Interviewer: The target is a KH type 1 domain protein from the TACK group.

Its sequence is: MKLESVVRAIGRGFNPEVAMKLLEDDYVLEVMDIRRFVGETKNALTRMRGRIIGEKGRAKTYIEERTNTKISVYGHTVSIIGRSYDVIAAREAIISLLEGSMHSTAYRLMERKIAEMSKRAIMDELMLEKALKEEKE

The starting minibinder is: SMSKAEEFEFAQELQRFLNLLRDAIKNKDRESALKYIREIRELLKDAGLTREEIERQVYEYLDTVSFEYGFEFDADKVFNE

Predicted structure:
């Protein structure tokens, strides 16, 4: 049920306007449990939350802007809402940070993934156009 | 079945109750926390979620808030009520 994903997103700290995008076909929610990467201690969780958010929210905002996604760091989770290809790119940065990489490394990997996903999205559009022309013929 | 406007109002109401629940847990106000859990269950039920879906969502949210604030919540009492 698509409404369940909206319920989940609200529970992950997204505002209603952002969560409602999940009712659109191309939008997805990715939820990652920080504890799976850094363990369950409060200190480790707090440090990793801080790394993902960054000073004055700059790391989170940078990733969001570069990938056109929304990110919520809430409790023991970090979650991403966006179009499927955009989420894949944002996830690349987030997982890299969760694994302990420097921010510069995470951003470089994300930028590489952005380029890859952009190329894949263009190819998918061309294949759809070809299929639609062949159906009409 | 629900219109887009109704879905948005549902999402707003859910957020409101989740904020109230979080605040009750932060303040160690057990009675209010239990009240808001019941309100959330009813809201999700009215929206068409199954009992299993409802309990999964409530558990996940409580797990998150309890870890963050260190509040030990009696899940057996809540889920057996």
């Amino acid at each position: 049920m698509k409404l369940e994903s909206v319920v989940r997103a609200i529970g992950r700290g997204f505002n209603p306007e952002v969560a409602m995008k999940l009712l659109e076909d191309d939008y997805v929610l990715e939820v990652m449990d920080i504890r799976r990467f850094v363990g369950e201690t409060k200190n480790a969780l707090t440090r990793m939350r801080g790394r993902i958010i960054g000073e004055k929210g700059r790391a989170k905002t940078y990733i969001e802007e570069r990938t056109n996604t929304k990110i919520s760091v809430y409790g023991h989770t970090v979650s991403i809402i966006g179009r499927s290809y955009d989420v894949i790119a944002a996830r690349e940065a987030i997982i890299s940070l969760l694994e302990g990489s420097m921010h510069s490394t995470a951003y470089r990997l994300m930028e590489r993934k952005i380029a890859e996903m952009s190329k894949r999205a263009i190819m998918d559009e061309l294949m759809l156009e070809k299929a639609l022309k062949e159906e009409k013929e | 079945s629900m219109s887009k406007a109704e879905e948005f109002e549902f999402a707003q109401e859910l957020q409101r109750f989740l904020n109230l629940l979080r605040d009750a847990i932060k303040n160690k106000d057990r009675e209010s926390a239990l009240k808001y859990i019941r309100e959330i269950r009813e809201l999700l039920k009215d929206a068409g979620l199954t009992r299993e879906e409802i309990e999964r969502q409530v558990y996940e949210y409580l797990d998150t808030v309890s870890f963050e604030y260190g509040f030990e919540f009696d899940a057996d009492k809540v889920f057996n009520e």

All structures and binding outcomes here are computed, with no measured affinities behind them.

How does the binder fare with Leu14Lys/Gln15Arg?

Designer: Predicted binding is much weaker. In the binder's first helix, Leu14 lies against target Val7 and Ile10, and Gln15 against target Ile10 and Pro16. The variant cannot be placed reliably on the target. Two positive charges probably suit this nonpolar patch poorly, though their effects cannot be separated. The starting design remains the incumbent.

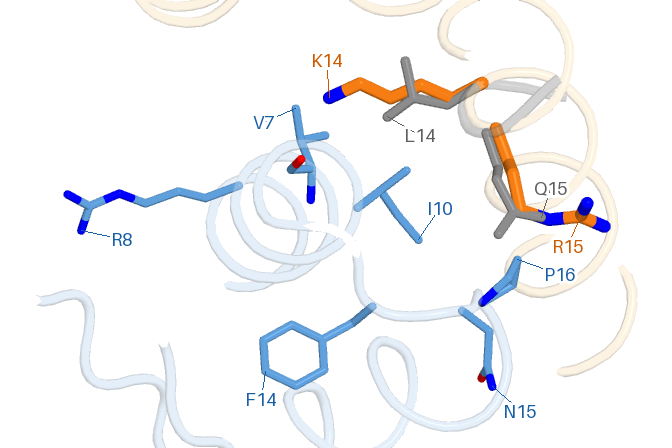
Leu14Lys/Gln15Arg, with old side chains in gray, new ones in orange, and target residues including Val7, Ile10 and Pro16 in blue. Each close-up shows one of several predicted models, with close polar atoms joined by dashes; the text follows the consensus of the predictions, so the two can differ.

Interviewer: What about Arg56His/Asp63Ala, in the third helix?

Designer: That gives a large predicted loss. Binder Arg56 forms a salt bridge with target Glu4, while binder Asp63 pairs with target Arg35 and hydrogen-bonds to target His76. Histidine is shorter than arginine and mostly neutral, and alanine's side chain can make neither interaction. No dependable complex emerges, plausibly because both charge pairs are removed.

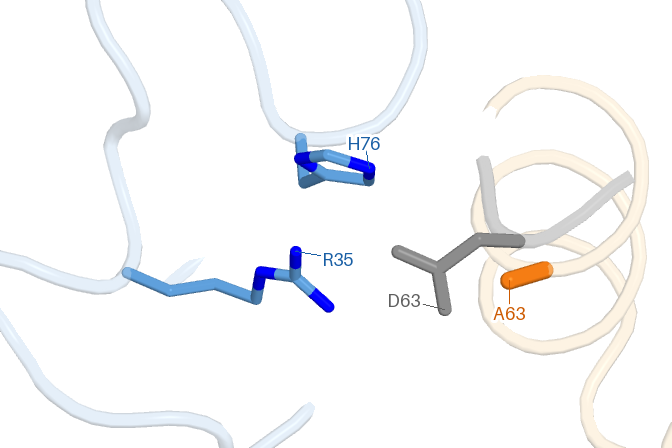
Asp63Ala beside target Arg35 and His76.

Interviewer: What does Phe10Asn/Leu44Phe do?

Designer: It is predicted to be damaging. Phe10, in the binder's first helix, covers target Leu3 and Val7, whereas the small, polar asparagine makes no consistent contact. In the second helix, position 44 meets target Val7 as either leucine or phenylalanine. Lost nonpolar contact at position 10 is a likely cause, but the extra bulk at 44 could contribute.

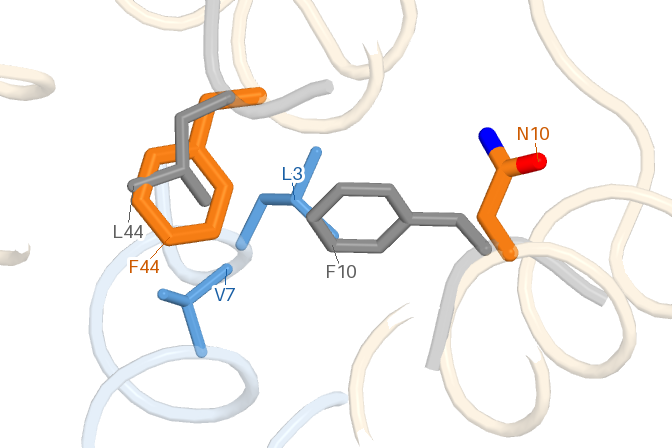
Phe10Asn/Leu44Phe with target Leu3 and Val7.

Interviewer: And Thr64Gln, in the third helix?

Designer: It is predicted to be tolerated, with binding about unchanged. Binder Thr64 hydrogen-bonds to target Arg12 and His76 and rests against Tyr74 and His76. The longer glutamine touches all three plus target Thr77, hydrogen-bonding to His76, Thr77 and the backbone of Tyr74 and His76. Elsewhere, binder Glu68 gains a salt bridge to target Arg49, but binder Tyr61 loses its packing and hydrogen bond with target Tyr74. These changes appear to cancel, and the incumbent keeps threonine.

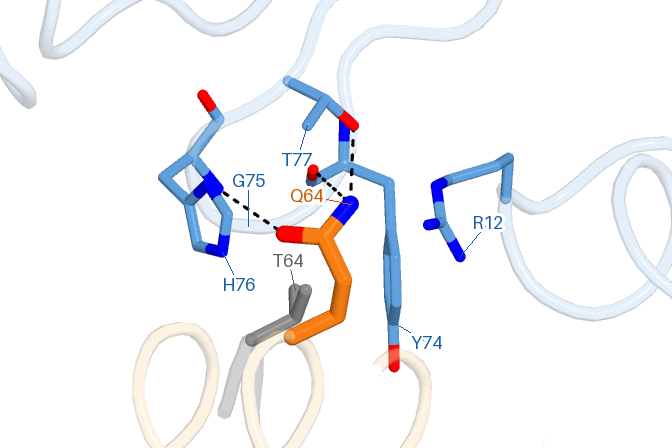
Thr64Gln among target Arg12, Tyr74, His76 and Thr77.

Interviewer: How does Arg22Lys compare with the incumbent?

Designer: Predicted binding is far weaker. Arg22, in the binder's first helix, only grazes target Tyr74, and lysine preserves the positive charge. Even so, the variant has no well-defined bound position. The contacts do not explain this result.

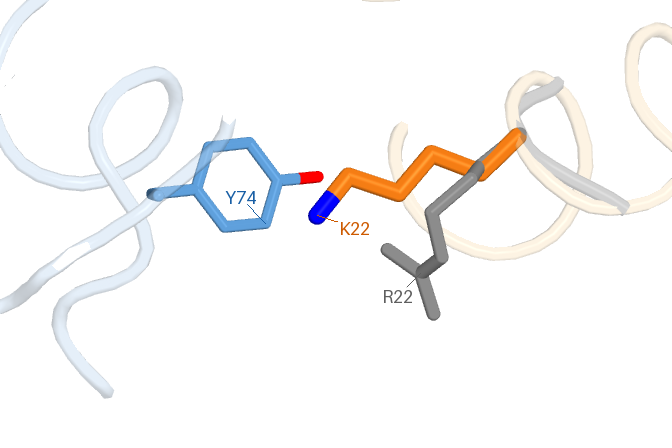
Arg22Lys near target Tyr74.

Interviewer: What happens with Ala47Leu, in the second helix?

Designer: There is a predicted loss. Binder Ala47 just brushes target Met1 and Leu3, and with leucine the docking becomes uncertain. Those neighbours are nonpolar, so leucine's size is a likelier problem than its chemistry, though such faint contact is thin evidence.

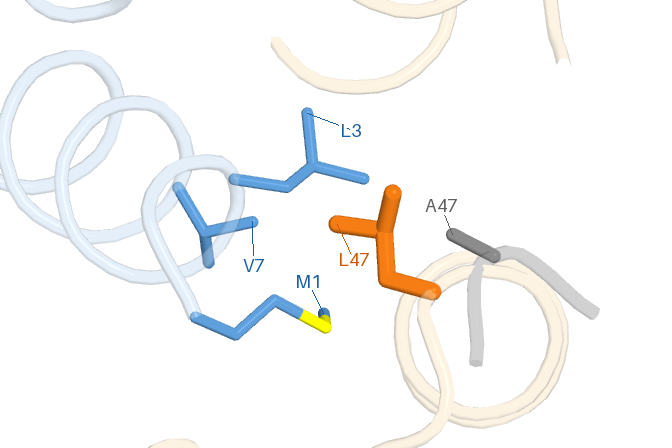
Ala47Leu with target Met1, Leu3 and Val7.

Interviewer: And Ala47Glu/Asp63Ser?

Designer: The pair is predicted to be very damaging, and yields no trustworthy arrangement of the chains. Glutamate brings bulk and charge to a spot near target Met1 and Leu3. Serine, being neutral, cannot replace the salt bridge from binder Asp63 to target Arg35. Either substitution, or both, could be responsible.

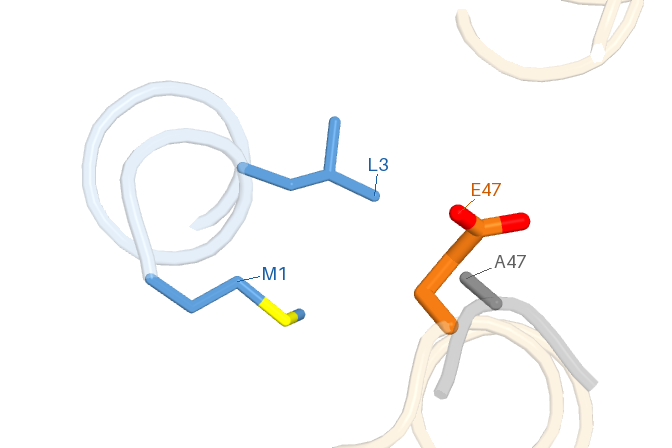
Ala47Glu near target Met1 and Leu3.

Interviewer: What does Asp63Thr do alone?

Designer: It brings a large predicted loss, with the binding geometry unresolved. Threonine can form hydrogen bonds, but it lacks the carboxylate that aspartate offers target Arg35 and His76. This variant isolates position 63 and suggests that its negative charge matters, which also fits the variants containing alanine and serine there.

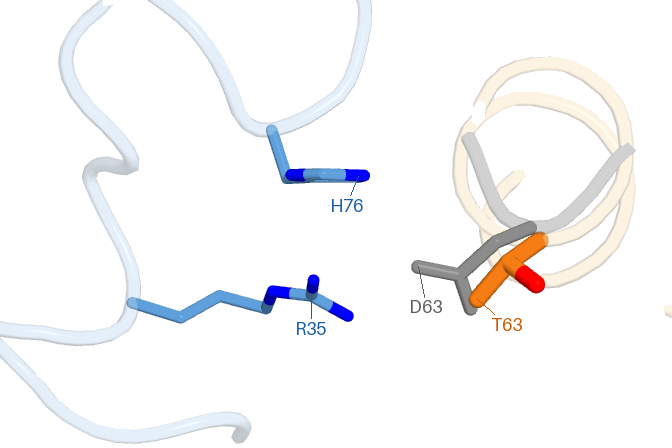
Asp63Thr beside target Arg35 and His76.

Interviewer: How about Glu7Ile, in the first helix?

Designer: Predicted binding is much stronger. Binder Glu7 sits against target Met20 and Leu23, and isoleucine keeps those same partners. The likely difference is chemical fit: holding a carboxylate against nonpolar side chains costs it favorable contact with water, whereas burying isoleucine is rewarded. This variant becomes the incumbent, and Ile7 is carried forward.

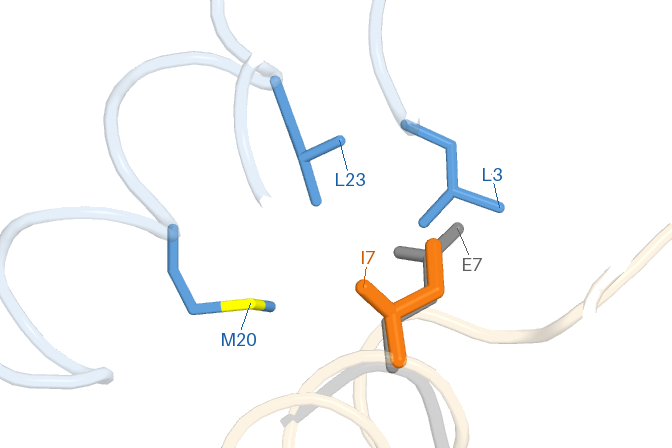
Glu7Ile with target Leu3, Met20 and Leu23.

Interviewer: What comes of Asp63Gly/Phe67Glu on that background?

Designer: A large predicted loss follows, without a credible model of the complex. In the incumbent's third helix, Asp63 pairs with target Arg35, and Phe67 lies across target Arg35, Glu40, Leu45 and His76. Glycine removes the charge pair and may loosen the helix. Glutamate replaces a broad aromatic surface with a charge that target Glu40 could repel.

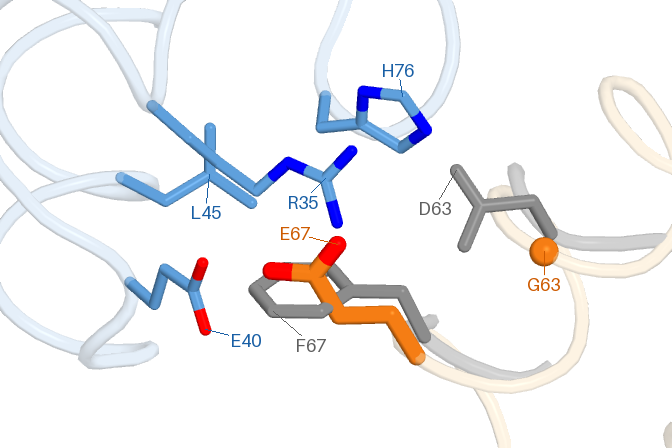
Asp63Gly/Phe67Glu with target Arg35, Glu40, Leu45 and His76.

Interviewer: And Glu53Lys, in the same helix?

Designer: It is predicted to be severely damaging. Binder Glu53 touches target Glu4, putting two negative charges close together, so lysine might seem a natural partner. Yet the variant finds no convincing placement. The contacts do not account for this, and a nearby like charge is evidently not enough reason to expect a gain from reversal.

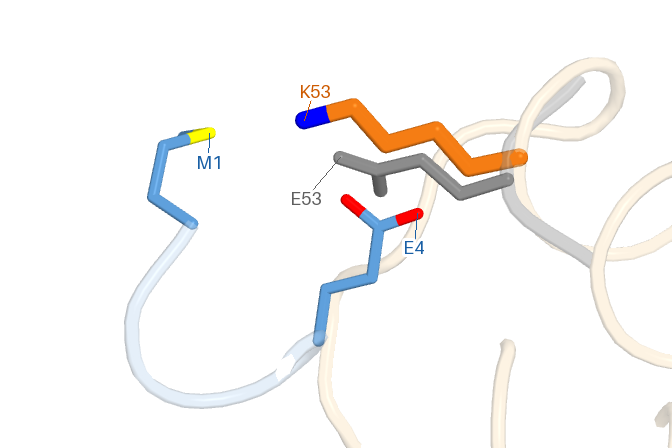
Glu53Lys near target Met1 and Glu4.

Interviewer: What is the effect of Gln12Ile?

Designer: Predicted binding is much weaker. Gln12, in the binder's first helix, leans on target Pro16, while isoleucine holds no lasting contact with the target. The shorter, branched side chain may lack the reach, although that alone hardly explains so large an effect.

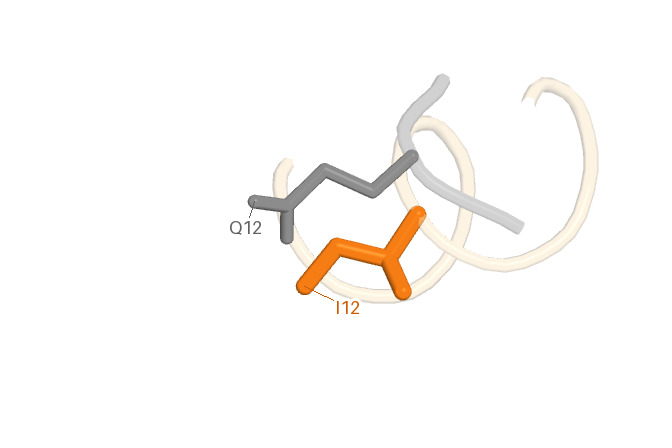
Close-up of the binder's Gln12Ile substitution.

Interviewer: How does Ile7Phe fare?

Designer: The predicted loss is large. Phenylalanine retains isoleucine's contacts with target Met20 and Leu23 and adds target Leu3. Binder Ala47 also gains contact with that leucine, but binder Ala11 loses target Ile10. Perhaps the ring shifts how the first helix sits. Taken with glutamate, this suggests that position 7 needs a side chain both nonpolar and moderate in size. Ile7 stays.

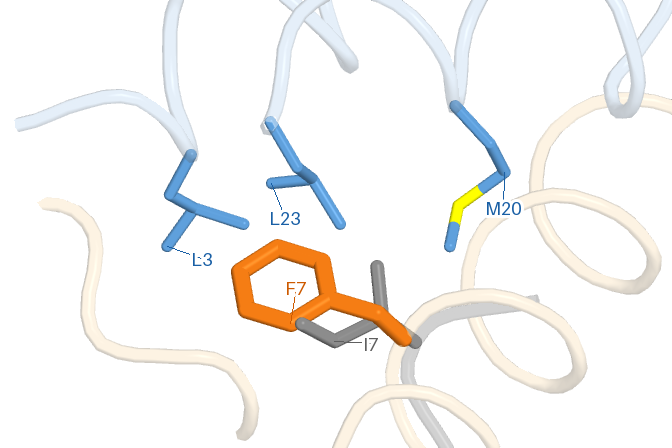
Ile7Phe with target Leu3, Met20 and Leu23.

Interviewer: What about Phe10Met/Phe73Val?

Designer: That gives a predicted gain. Binder Phe10 touches target Leu3 and Val7, while methionine touches only Val7, and binder Ile7 now reaches Leu3. Binder Glu60 gains packing against target Arg8, and binder Phe67 trades target His76 for Lys42. Position 73, in a binder loop, has no consistent target contact before or after. Flexible methionine may let the interface settle, but neither substitution can be credited alone. Both join Ile7 in the new incumbent.

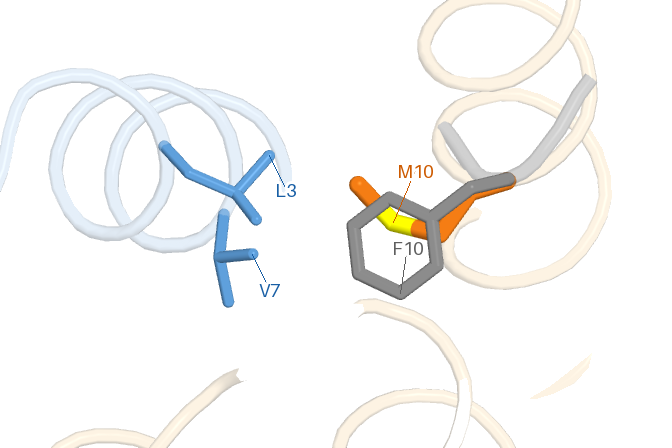
Phe10Met beside target Leu3 and Val7.

Interviewer: And Gln57Ser/Glu60Met, in the third helix?

Designer: Predicted binding is far weaker. Binder Gln57 hydrogen-bonds to target Glu4 and nestles against Glu4, Val7 and Arg8, whereas serine scarcely reaches Val7. Binder Glu60 forms salt bridges with target Arg8 and Arg12, whereas methionine merely rests against Arg12. The combined loss of reach and charge pairing is the probable cause.

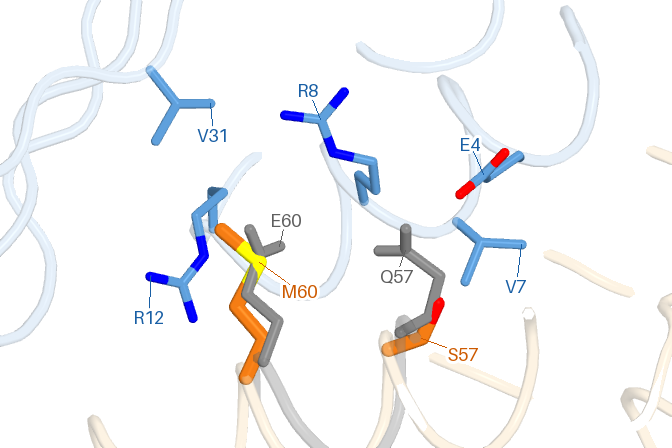
Gln57Ser/Glu60Met with target Glu4, Val7, Arg8 and Arg12.

Interviewer: What does Phe8Gly/Gln15Val do?

Designer: It is predicted to be highly damaging, leaving the bound arrangement in doubt. In the binder's first helix, Phe8 spans target Pro16, Glu17 and Met20, and Gln15 meets target Ile10 and Pro16. Glycine removes the ring entirely, and valine is shorter than glutamine. Both also favor helices less, so packing and helix stability may suffer together.

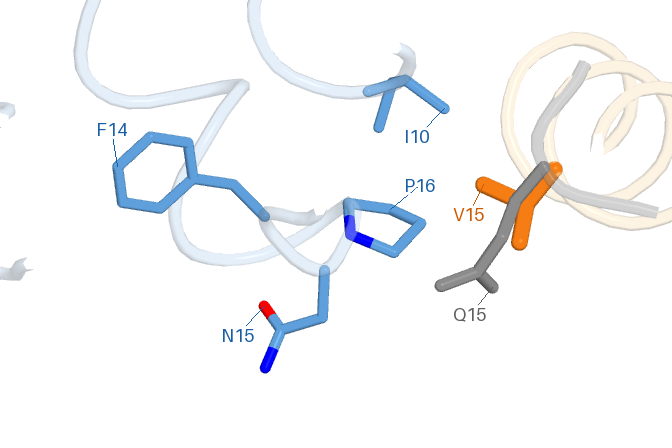
Gln15Val near target Ile10, Phe14, Asn15 and Pro16.

Interviewer: Which design is best overall?

Designer: The one carrying Glu7Ile/Phe10Met/Phe73Val, whose predicted binding is much stronger than the starting design's and whose interface is modelled with confidence.

Its sequence is: SMSKAEIFEMAQELQRFLNLLRDAIKNKDRESALKYIREIRELLKDAGLTREEIERQVYEYLDTVSFEYGFEVDADKVFNE

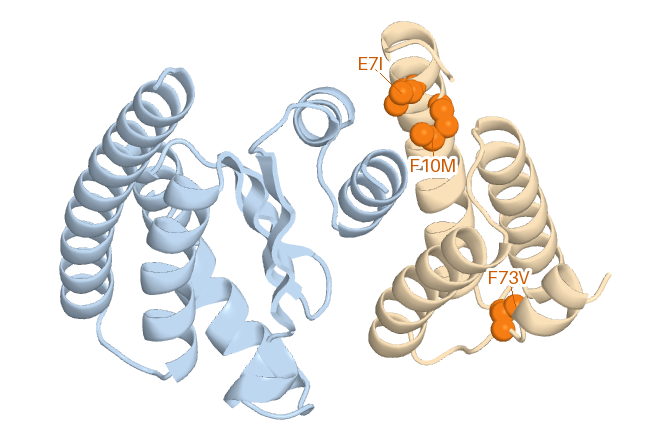
The whole complex, with the target in pale blue, the binder in pale orange and the side chains of Glu7Ile/Phe10Met/Phe73Val as orange spheres.

Interviewer: What does this target want from a binder?

Designer: The predictions favor a largely nonpolar first helix over target Leu3, Val7, Ile10, Pro16, Met20 and Leu23. The clearest preference is for a medium-sized aliphatic side chain, isoleucine, at binder position 7. Binder Phe8, Met10 and Leu14 extend that surface, flanked by Gln12 and Gln15, although Met10 is supported only in company with Val73.

Along the third helix, they favor complementary charges: binder Arg56 for target Glu4, binder Glu60 for target Arg8 and Arg12, and especially binder Asp63 for target Arg35. Binder Gln57, Tyr61 and Phe67 add packing, and position 64 accepts threonine or glutamine for hydrogen bonding.

They disfavor charges on the nonpolar patch, phenylalanine at binder position 7, larger residues at 47, and neutral ones at 63. They also favor keeping binder Arg22 and Glu53, for reasons the contacts do not reveal.